# Editing a nanobody against a Staphylothermus UPF0113 protein

The target is a UPF0113 domain-containing protein from Staphylothermus.

Target sequence: MSIKHKLKISFGKLSRKHKDSLFSYVRNILGVDPIKYLSNDLYYVCLNRNCFISNGAGKYYRLTMLYKGVWIGVIIDNKPYLSPEIYEKIYHDIGTYRAAIIVGEKGVKNFLYGNDVLEQSIIAEYPPLDQPVAVIDNLDGKVIGVAKRWDVRGKIYRNIYDLGIFLRIWG

Starting nanobody, numbered sequentially rather than by an antibody scheme: QVQLQESGGGLVQAGGSLRLSCAASGNLSSLYFVGWYRQAPGKEREFVAAILSYDITLYADSVKGRFTISRDNAKNTVYLQMNSLKPEDTAVYYCASDFGRYWGQGTQVTVSS

A model of the two together, with the target as the first chain:
Amino acid sequence: MSIKHKLKISFGKLSRKHKDSLFSYVRNILGVDPIKYLSNDLYYVCLNRNCFISNGAGKYYRLTMLYKGVWIGVIIDNKPYLSPEIYEKIYHDIGTYRAAIIVGEKGVKNFLYGNDVLEQSIIAEYPPLDQPVAVIDNLDGKVIGVAKRWDVRGKIYRNIYDLGIFLRIWG
Amino acid sequence: QVQLQESGGGLVQAGGSLRLSCAASGNLSSLYFVGWYRQAPGKEREFVAAILSYDITLYADSVKGRFTISRDNAKNTVYLQMNSLKPEDTAVYYCASDFGRYWGQGTQVTVSS
């Protein structure tokens, strides 16, 4: 409900700590040159504690989020993660998936509502799986968010972010 | 690059209905979601409704139960069916995508008492 949300908006240049984290993930987990996919200059726009990261300086509008260039990532709980756009560019270029799970229709619907991915919804897993993974819709190959494996006892992937999270904050 | 074009606005009496359309050019599959926002004169732009994959929908409380968002992927078009319109629904309605990356030019909706 928009009237219950005290929306605090902030923006600026991405911290070195967050930038280094993204660069390390792309280099070490996805195995590609991060400069090819990420800019040296990265910027954030936050709605309360959740942020967009882009490679162009964004303009802030009170009830909209604006960014220029490429959607690079997000910040959730003070940790940065890659955007669906960057994952998809990398996968297209390397011709395969890395750090990813492929999820069936029921699991995709549940995930987009903010729920975790359960084992019965997983069609395929692409290592490494002990790091944040892209969640991929089996129907069309699109990345719909990021999850992290919840402990070795079960194949549950905890929802880190999904495409709906910013809409739920907004509305 | 995506372009959004709204249509279907107009003048309607309170209690009436309108259906807005948002036609998208280019690669609709490259969009994460499509939504509607509205702005009355002198007021801030506010969220109305959005639609994601698998027809997952979100609505502002002020329109829930009266408005329905839907999508026709074959036509690259998103619709907003507005029923039981009230004078306070008077606004310019904007179609938008990807968290404000793409905006239409807006279509005027005026609800008379």

All structures here are models, and every effect on binding is a computed estimate that has not been tested by experiment.

Trial 1. F99I, in the nanobody's CDR3, is predicted to be neutral against the starting design, which remains the reference. The phenylalanine sits among the target's F52, W71, F166 and L167, a largely aromatic cluster. Isoleucine keeps F52 and F166, gives up W71 and L167, and picks up Y67. In this background, a branched hydrophobic side chain seems able to make up for the ring by finding a different partner.

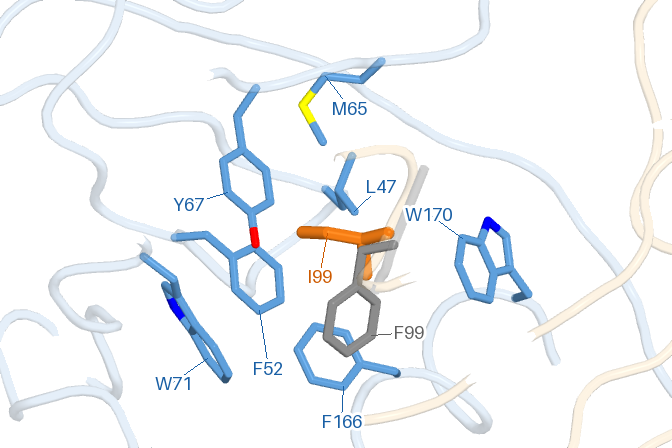
F99I beside target F52, Y67, W71 and F166, with the old side chain in gray, the new one in orange and target residues in blue. Each close-up shows one of several predicted models, with close polar atoms joined by dashes; only those that persist from model to model count as bonds in the text.

Trial 2. R101Y, also in CDR3, scores far below the reference. The arginine lies against target Y67, donates a hydrogen bond to the backbone of G69 and forms a salt bridge with E85. The tyrosine variant cannot be placed reliably, so its contacts are unknown. A neutral ring cannot pair its charge with E85, which is a plausible source of the loss.

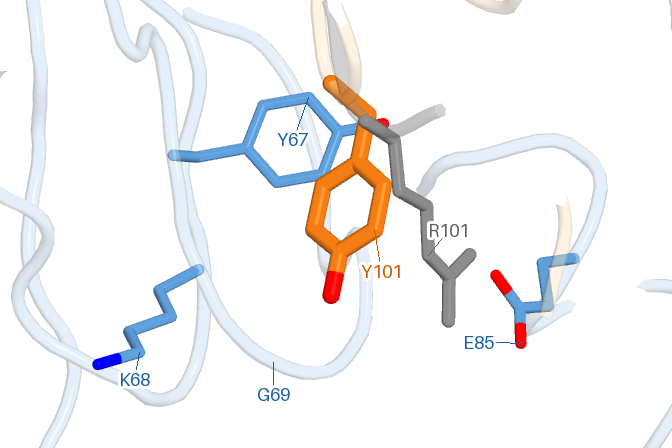
R101Y with target Y67, K68, G69 and E85.

Trial 3. Y32F, in CDR1, is predicted to be deleterious. The tyrosine rests against target W71, P84 and L163 and hydrogen-bonds to the backbone of E85. The modelled arrangement with phenylalanine is too uncertain to read, but the edit removes only the hydroxyl. I infer that this polar anchor matters in addition to the ring.

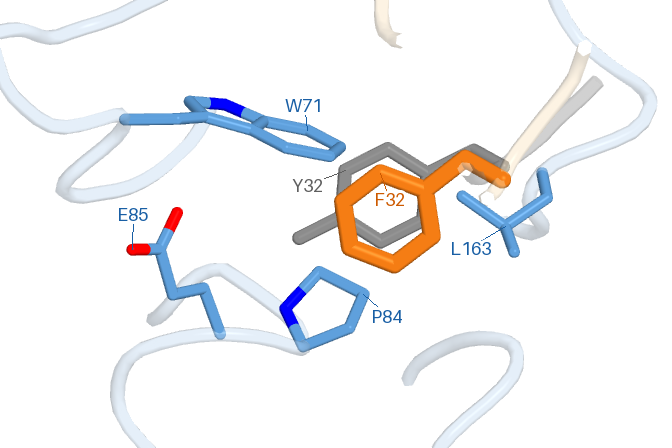
Y32F with target W71, P84, E85 and L163.

Trial 4. With R101H, the predicted effect is negative. Again there is no dependable geometry to compare with arginine's contacts to target Y67, G69 and E85. Histidine is shorter and mostly uncharged at neutral pH. Together with the tyrosine result, this suggests that the site prefers a long, positively charged side chain to a ring.

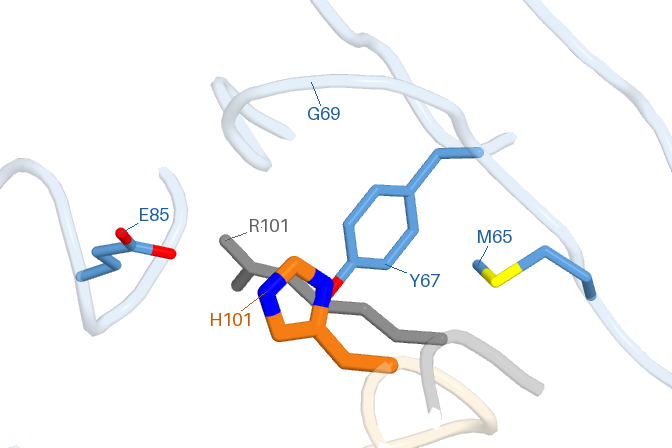
R101H with target M65, Y67, G69 and E85.

Trial 5. Y54M, in CDR2, scores below the reference. The tyrosine spreads across target E105, V108 and K109 on a helix, touches D137 and L139, and hydrogen-bonds to D137. Where the methionine would sit is unresolved. It is hydrophobic but has neither a flat face nor a hydroxyl, and either absence could be responsible.

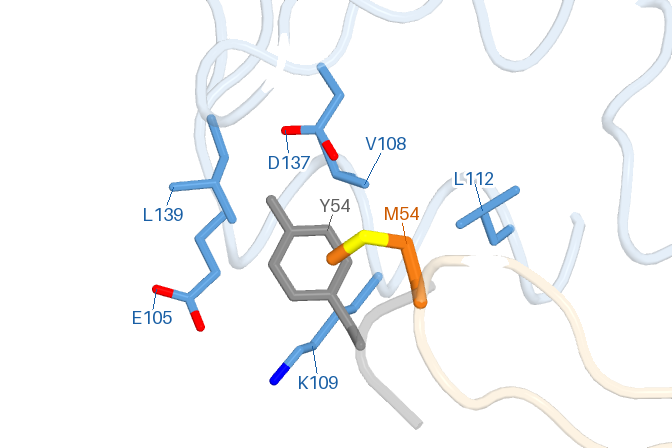
Y54M with target E105, V108, K109, D137 and L139.

Trial 6. S53R, in CDR2, is predicted to be beneficial. The serine only grazes target L112. Arginine is long enough to lie along L112, K142 and I144 and to form salt bridges with D137 and D140. The gain probably comes from engaging an acidic patch that was beyond the serine's reach, with the arginine's aliphatic stem adding packing on the way. This design becomes the reference.

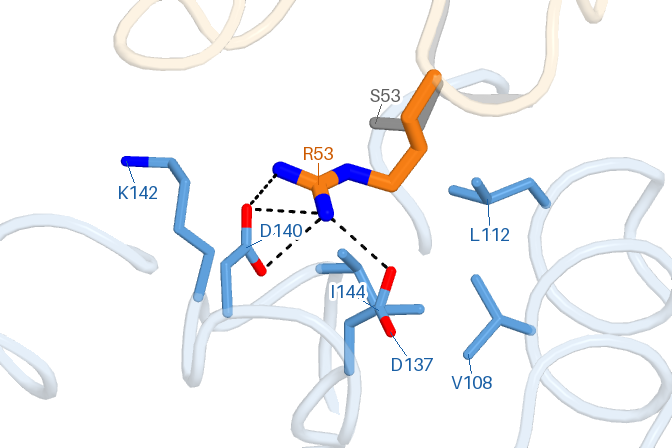
S53R with target L112, D137, D140, K142 and I144.

Trial 7. With I56V, further along CDR2, the modelled interface improves. Valine meets the same target residues as isoleucine, K109, L112 and Y113, so the new contacts come from its neighbours. The nanobody's L52 now reaches target L112, its R53 reaches V108, and its T57 backbone hydrogen-bonds to Y113. Removing one methylene may let the loop settle more snugly against this helical surface. The reference now carries S53R and I56V.

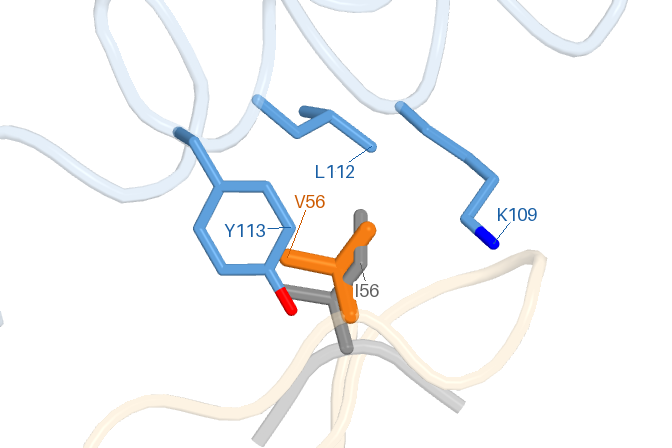
I56V with target K109, L112 and Y113.

Trial 8. L58A, at the end of CDR2, is predicted to be damaging. Leucine covers target G164, L167 and R168, whereas alanine reaches only L167. The rest of the loop adjusts too: L52 trades target L112 for L167, and R53 loses its packing against V108 and D137. The leucine's bulk appears both to cover target surface and to help hold CDR2 in position.

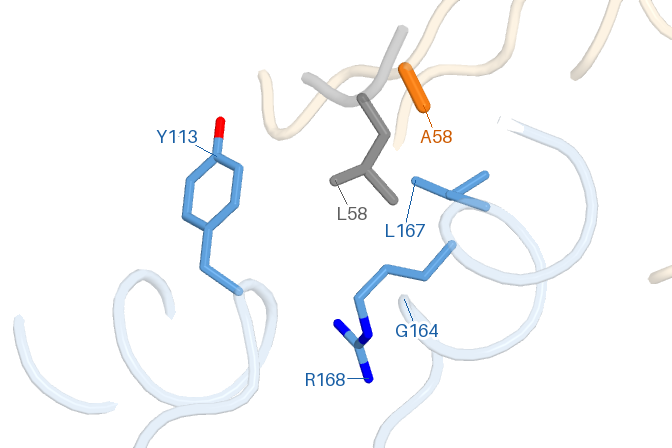
L58A with target G164, L167 and R168.

Trial 9. For F99K, the predicted effect is strongly negative. In the current reference, F99 contacts target F52, L66, W71, F166 and L167, and shares a backbone-to-backbone hydrogen bond with L66. Lysine retains only W71 and F166 from that set, and forms a salt bridge with E85. Elsewhere, the nanobody's F33 and A50 gain some packing, but its Y32 loses the bond to the E85 backbone and its framework E44 parts from target R62. The new ion pair seems poor compensation for putting a charge into a hydrophobic pocket.

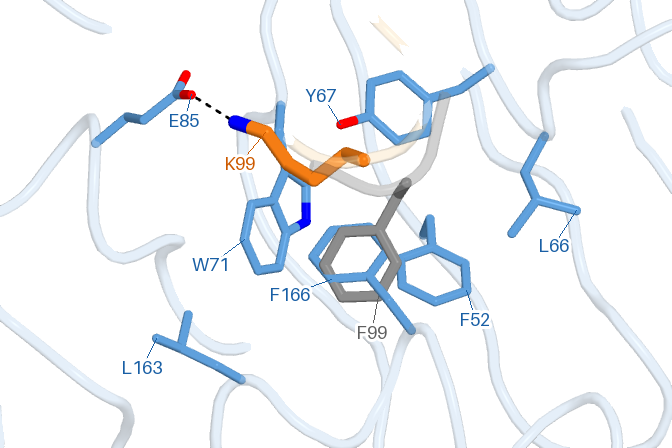
F99K with target F52, L66, W71, E85 and F166.

Trial 10. R53Y scores far below the reference. Tyrosine makes contact with target D137, K142 and I144, but the salt bridges to D137 and D140 disappear, along with the packing against V108 and L112. The nanobody's V56 also loses target K109 and its E44 loses R62, while its D98 backbone gains a hydrogen bond to Y67. Bulk alone is evidently insufficient at position 53, which points to the importance of charge.

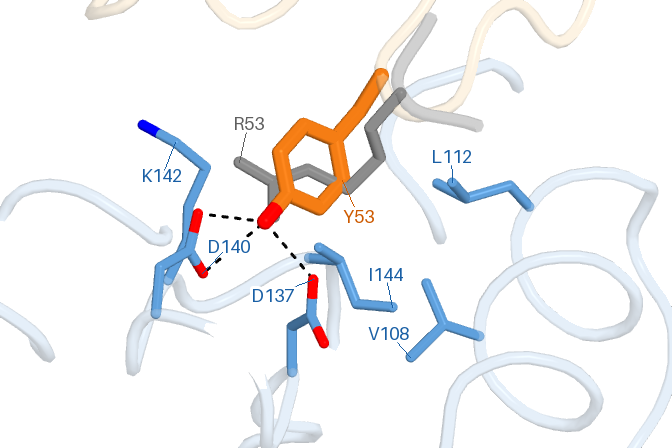
R53Y with target V108, L112, D137, D140, K142 and I144.

Trial 11. With F99L, the modelled interface deteriorates. Leucine holds on to target F52 and W71 but loses F166, L167 and L66, including the backbone bond. A new hydrogen bond from the nanobody's S30 backbone to target K142 does not make up the difference. Leucine probably fills the pocket less completely than the ring does. Isoleucine was tolerated, but in the starting design, where F99 had no L66 contact to lose, so the comparison is not direct.

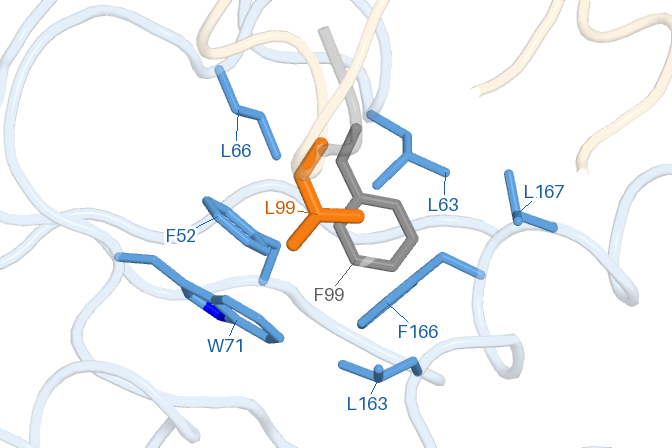
F99L with target F52, L66, W71, F166 and L167.

Trial 12. Y54K is predicted to be highly deleterious. Lysine replaces the hydrogen bond to target D137 with a salt bridge and still touches V108 and K109, but it loses E105 and L139. The nanobody's L52 and E44 also lose packing against target L112 and R62, respectively. As with methionine, a flexible chain seems a poor substitute for the broad ring. The extra positive charge may also sit badly between the nanobody's R53 and the target's K109.

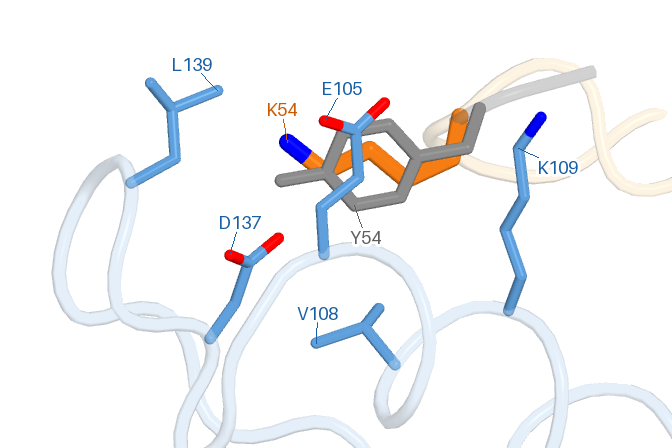
Y54K with target E105, V108, K109, D137 and L139.

Trial 13. R53S, which restores the original serine while keeping V56, scores far below the reference. Serine merely brushes target L112 and D137, and the arginine's salt bridges are gone. The nanobody's S29 and S30 backbones bond to target K142 and its L58 meets Y113, yet these do not rescue the design. The reversion confirms that arginine contributes heavily to the prediction with valine in place.

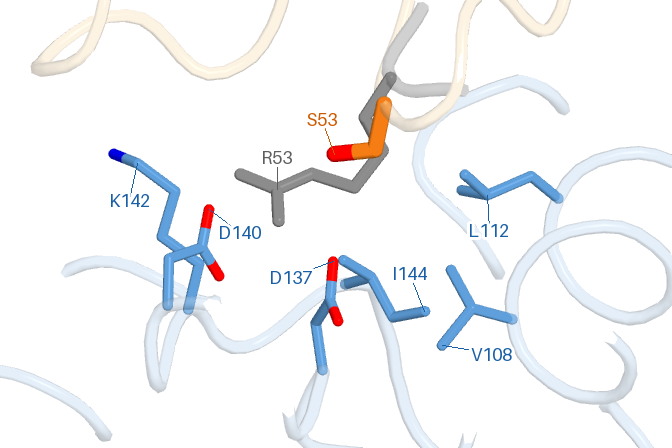
R53S with target L112, D137, D140 and K142.

Trial 14. A50D, at the start of CDR2, is predicted to be severely damaging. Alanine makes only glancing contact with target L167. Aspartate makes more, but it presses a carboxylate against a hydrophobic side chain with no evident charged partner, which probably carries a large desolvation cost. The nanobody's F47 loses target L167, its L52 loses L112 and its E44 loses packing with R62, although F99 gains Y67.

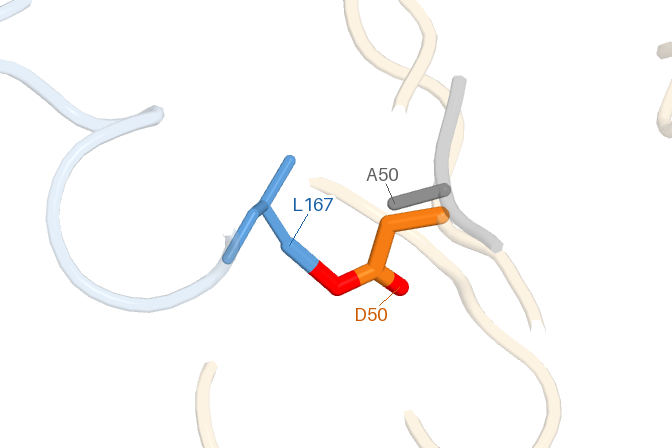
A50D with target L167.

Trial 15. With G100P, in CDR3, the predicted effect is negative. Glycine lies just within reach of target T64. Proline contacts L66 instead, while the neighbouring F99 loses its own packing there. The nanobody's E44 separates from target R62, and its S30 and Y32 gain contacts with K142 and E85, respectively. Proline restricts the backbone and has no amide hydrogen, so it may disturb the loop shape that seats F99.

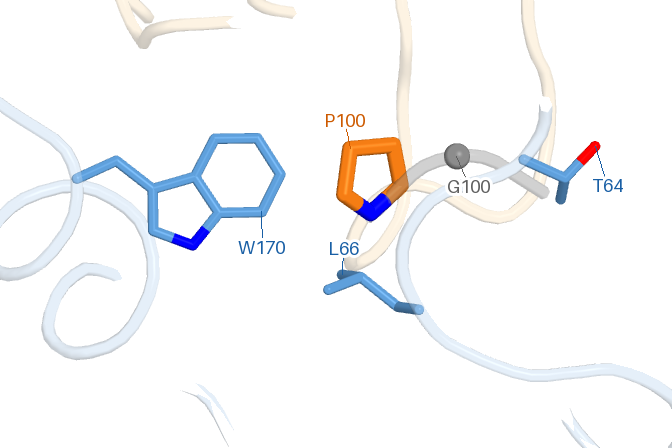
G100P with target T64, L66 and W170.

Trial 16. S29T, in CDR1, is predicted to be tolerated, with no clear gain, and the reference is unchanged. Serine and threonine alike only skim target K142, and the nanobody's S30 backbone picks up a hydrogen bond to that lysine. The position appears peripheral enough for an extra methyl group to matter little.

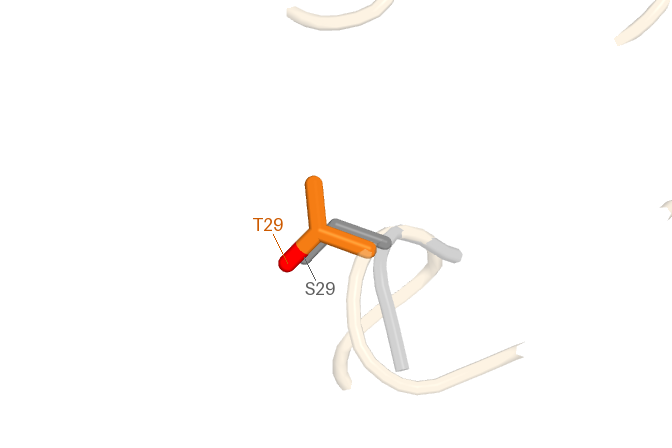
S29T, with no target residue near enough to be drawn.

Trial 17. With R53N, the modelled interface deteriorates sharply. Asparagine hydrogen-bonds to target D137 and D140, the arginine's own partners, but it is uncharged and loses the packing against V108, L112, D137 and K142. Tyrosine supplied bulk and asparagine supplies hydrogen bonds, yet neither approaches arginine. The site seems to reward length and positive charge together, although these variants do not fully separate the two.

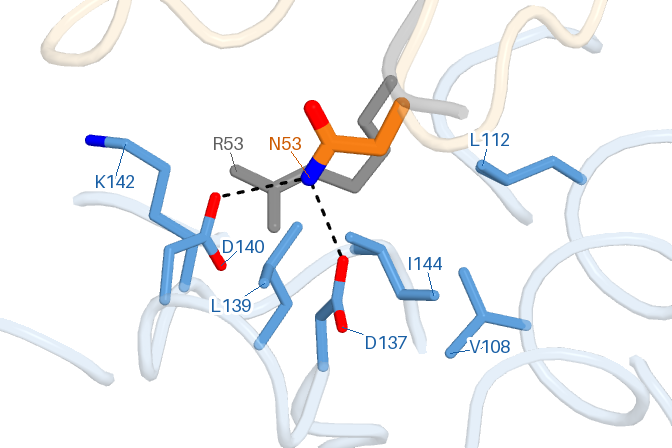
R53N with target V108, L112, D137, D140 and K142.

Trial 18. F99V scores below the reference. Valine still touches target F52, W71 and F166, but loses L167 and L66, backbone bond included. The nanobody's R101 loses its hydrogen bond to target Y67 and its E44 loses R62, against gains from S30 to K142 and from A50 to L167. As with leucine, a smaller hydrophobic side chain costs less than lysine but apparently cannot support CDR3 as phenylalanine does in this background.

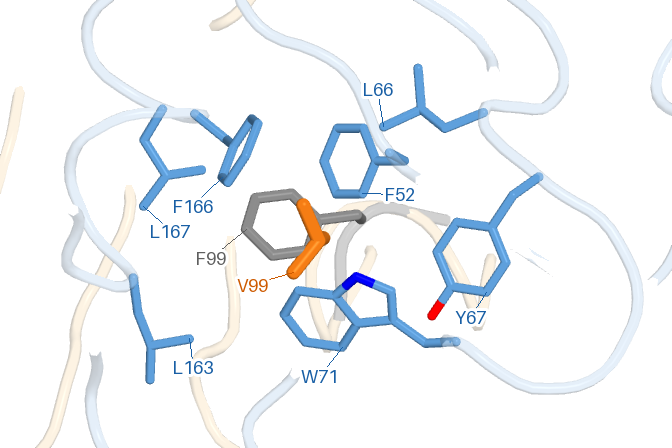
F99V with target F52, L66, W71, F166 and L167.

The best design overall is the reference from trial 7, carrying S53R and I56V. It scores far above the starting design, and its interface is modelled with confidence.

Final sequence: QVQLQESGGGLVQAGGSLRLSCAASGNLSSLYFVGWYRQAPGKEREFVAAILRYDVTLYADSVKGRFTISRDNAKNTVYLQMNSLKPEDTAVYYCASDFGRYWGQGTQVTVSS

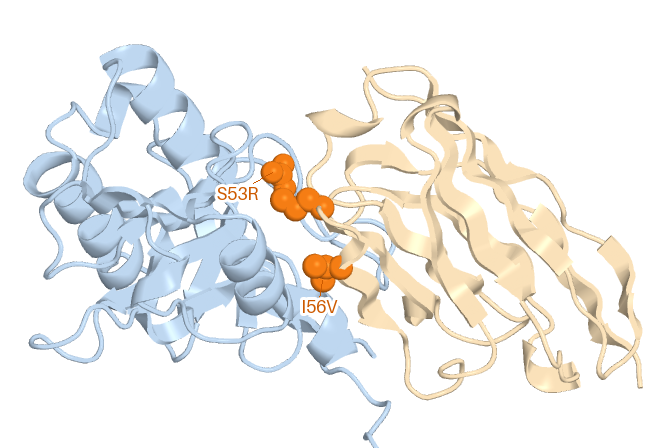
The final complex, with the target in pale blue, the nanobody in pale orange and the side chains changed by S53R and I56V as orange spheres.

For this target, the predictions favor a CDR2 that combines charge with close packing. Arginine at 53 reaches the target's acidic D137 and D140, and tyrosine at 54 covers the adjacent helix while bonding to D137. Valine is preferred to isoleucine at 56, against target K109, L112 and Y113, and leucine to alanine at 58, against L167 and R168.

In CDR3, the models favor a hydrophobic side chain at 99, with phenylalanine the safest choice for the pocket of target F52, W71 and F166. They also prefer glycine to proline at 100, and arginine at 101 to pair with target E85. In CDR1, Y32 appears to need its hydroxyl, while position 29 accepts serine or threonine. The nanobody's framework also contributes, with Y37 and F47 against target W170, E44 against R62, and R45 and W103 against T64, though none of these was edited.

The predictions argue against charge beside the hydrophobic surface at 50 or 99, against the neutral replacements tried for either arginine, and against flexible chains in place of Y54. A new salt bridge is not enough by itself: it accompanies a predicted gain at 53, where packing is added too, and large predicted losses at 54 and 99, where an aromatic ring is given up.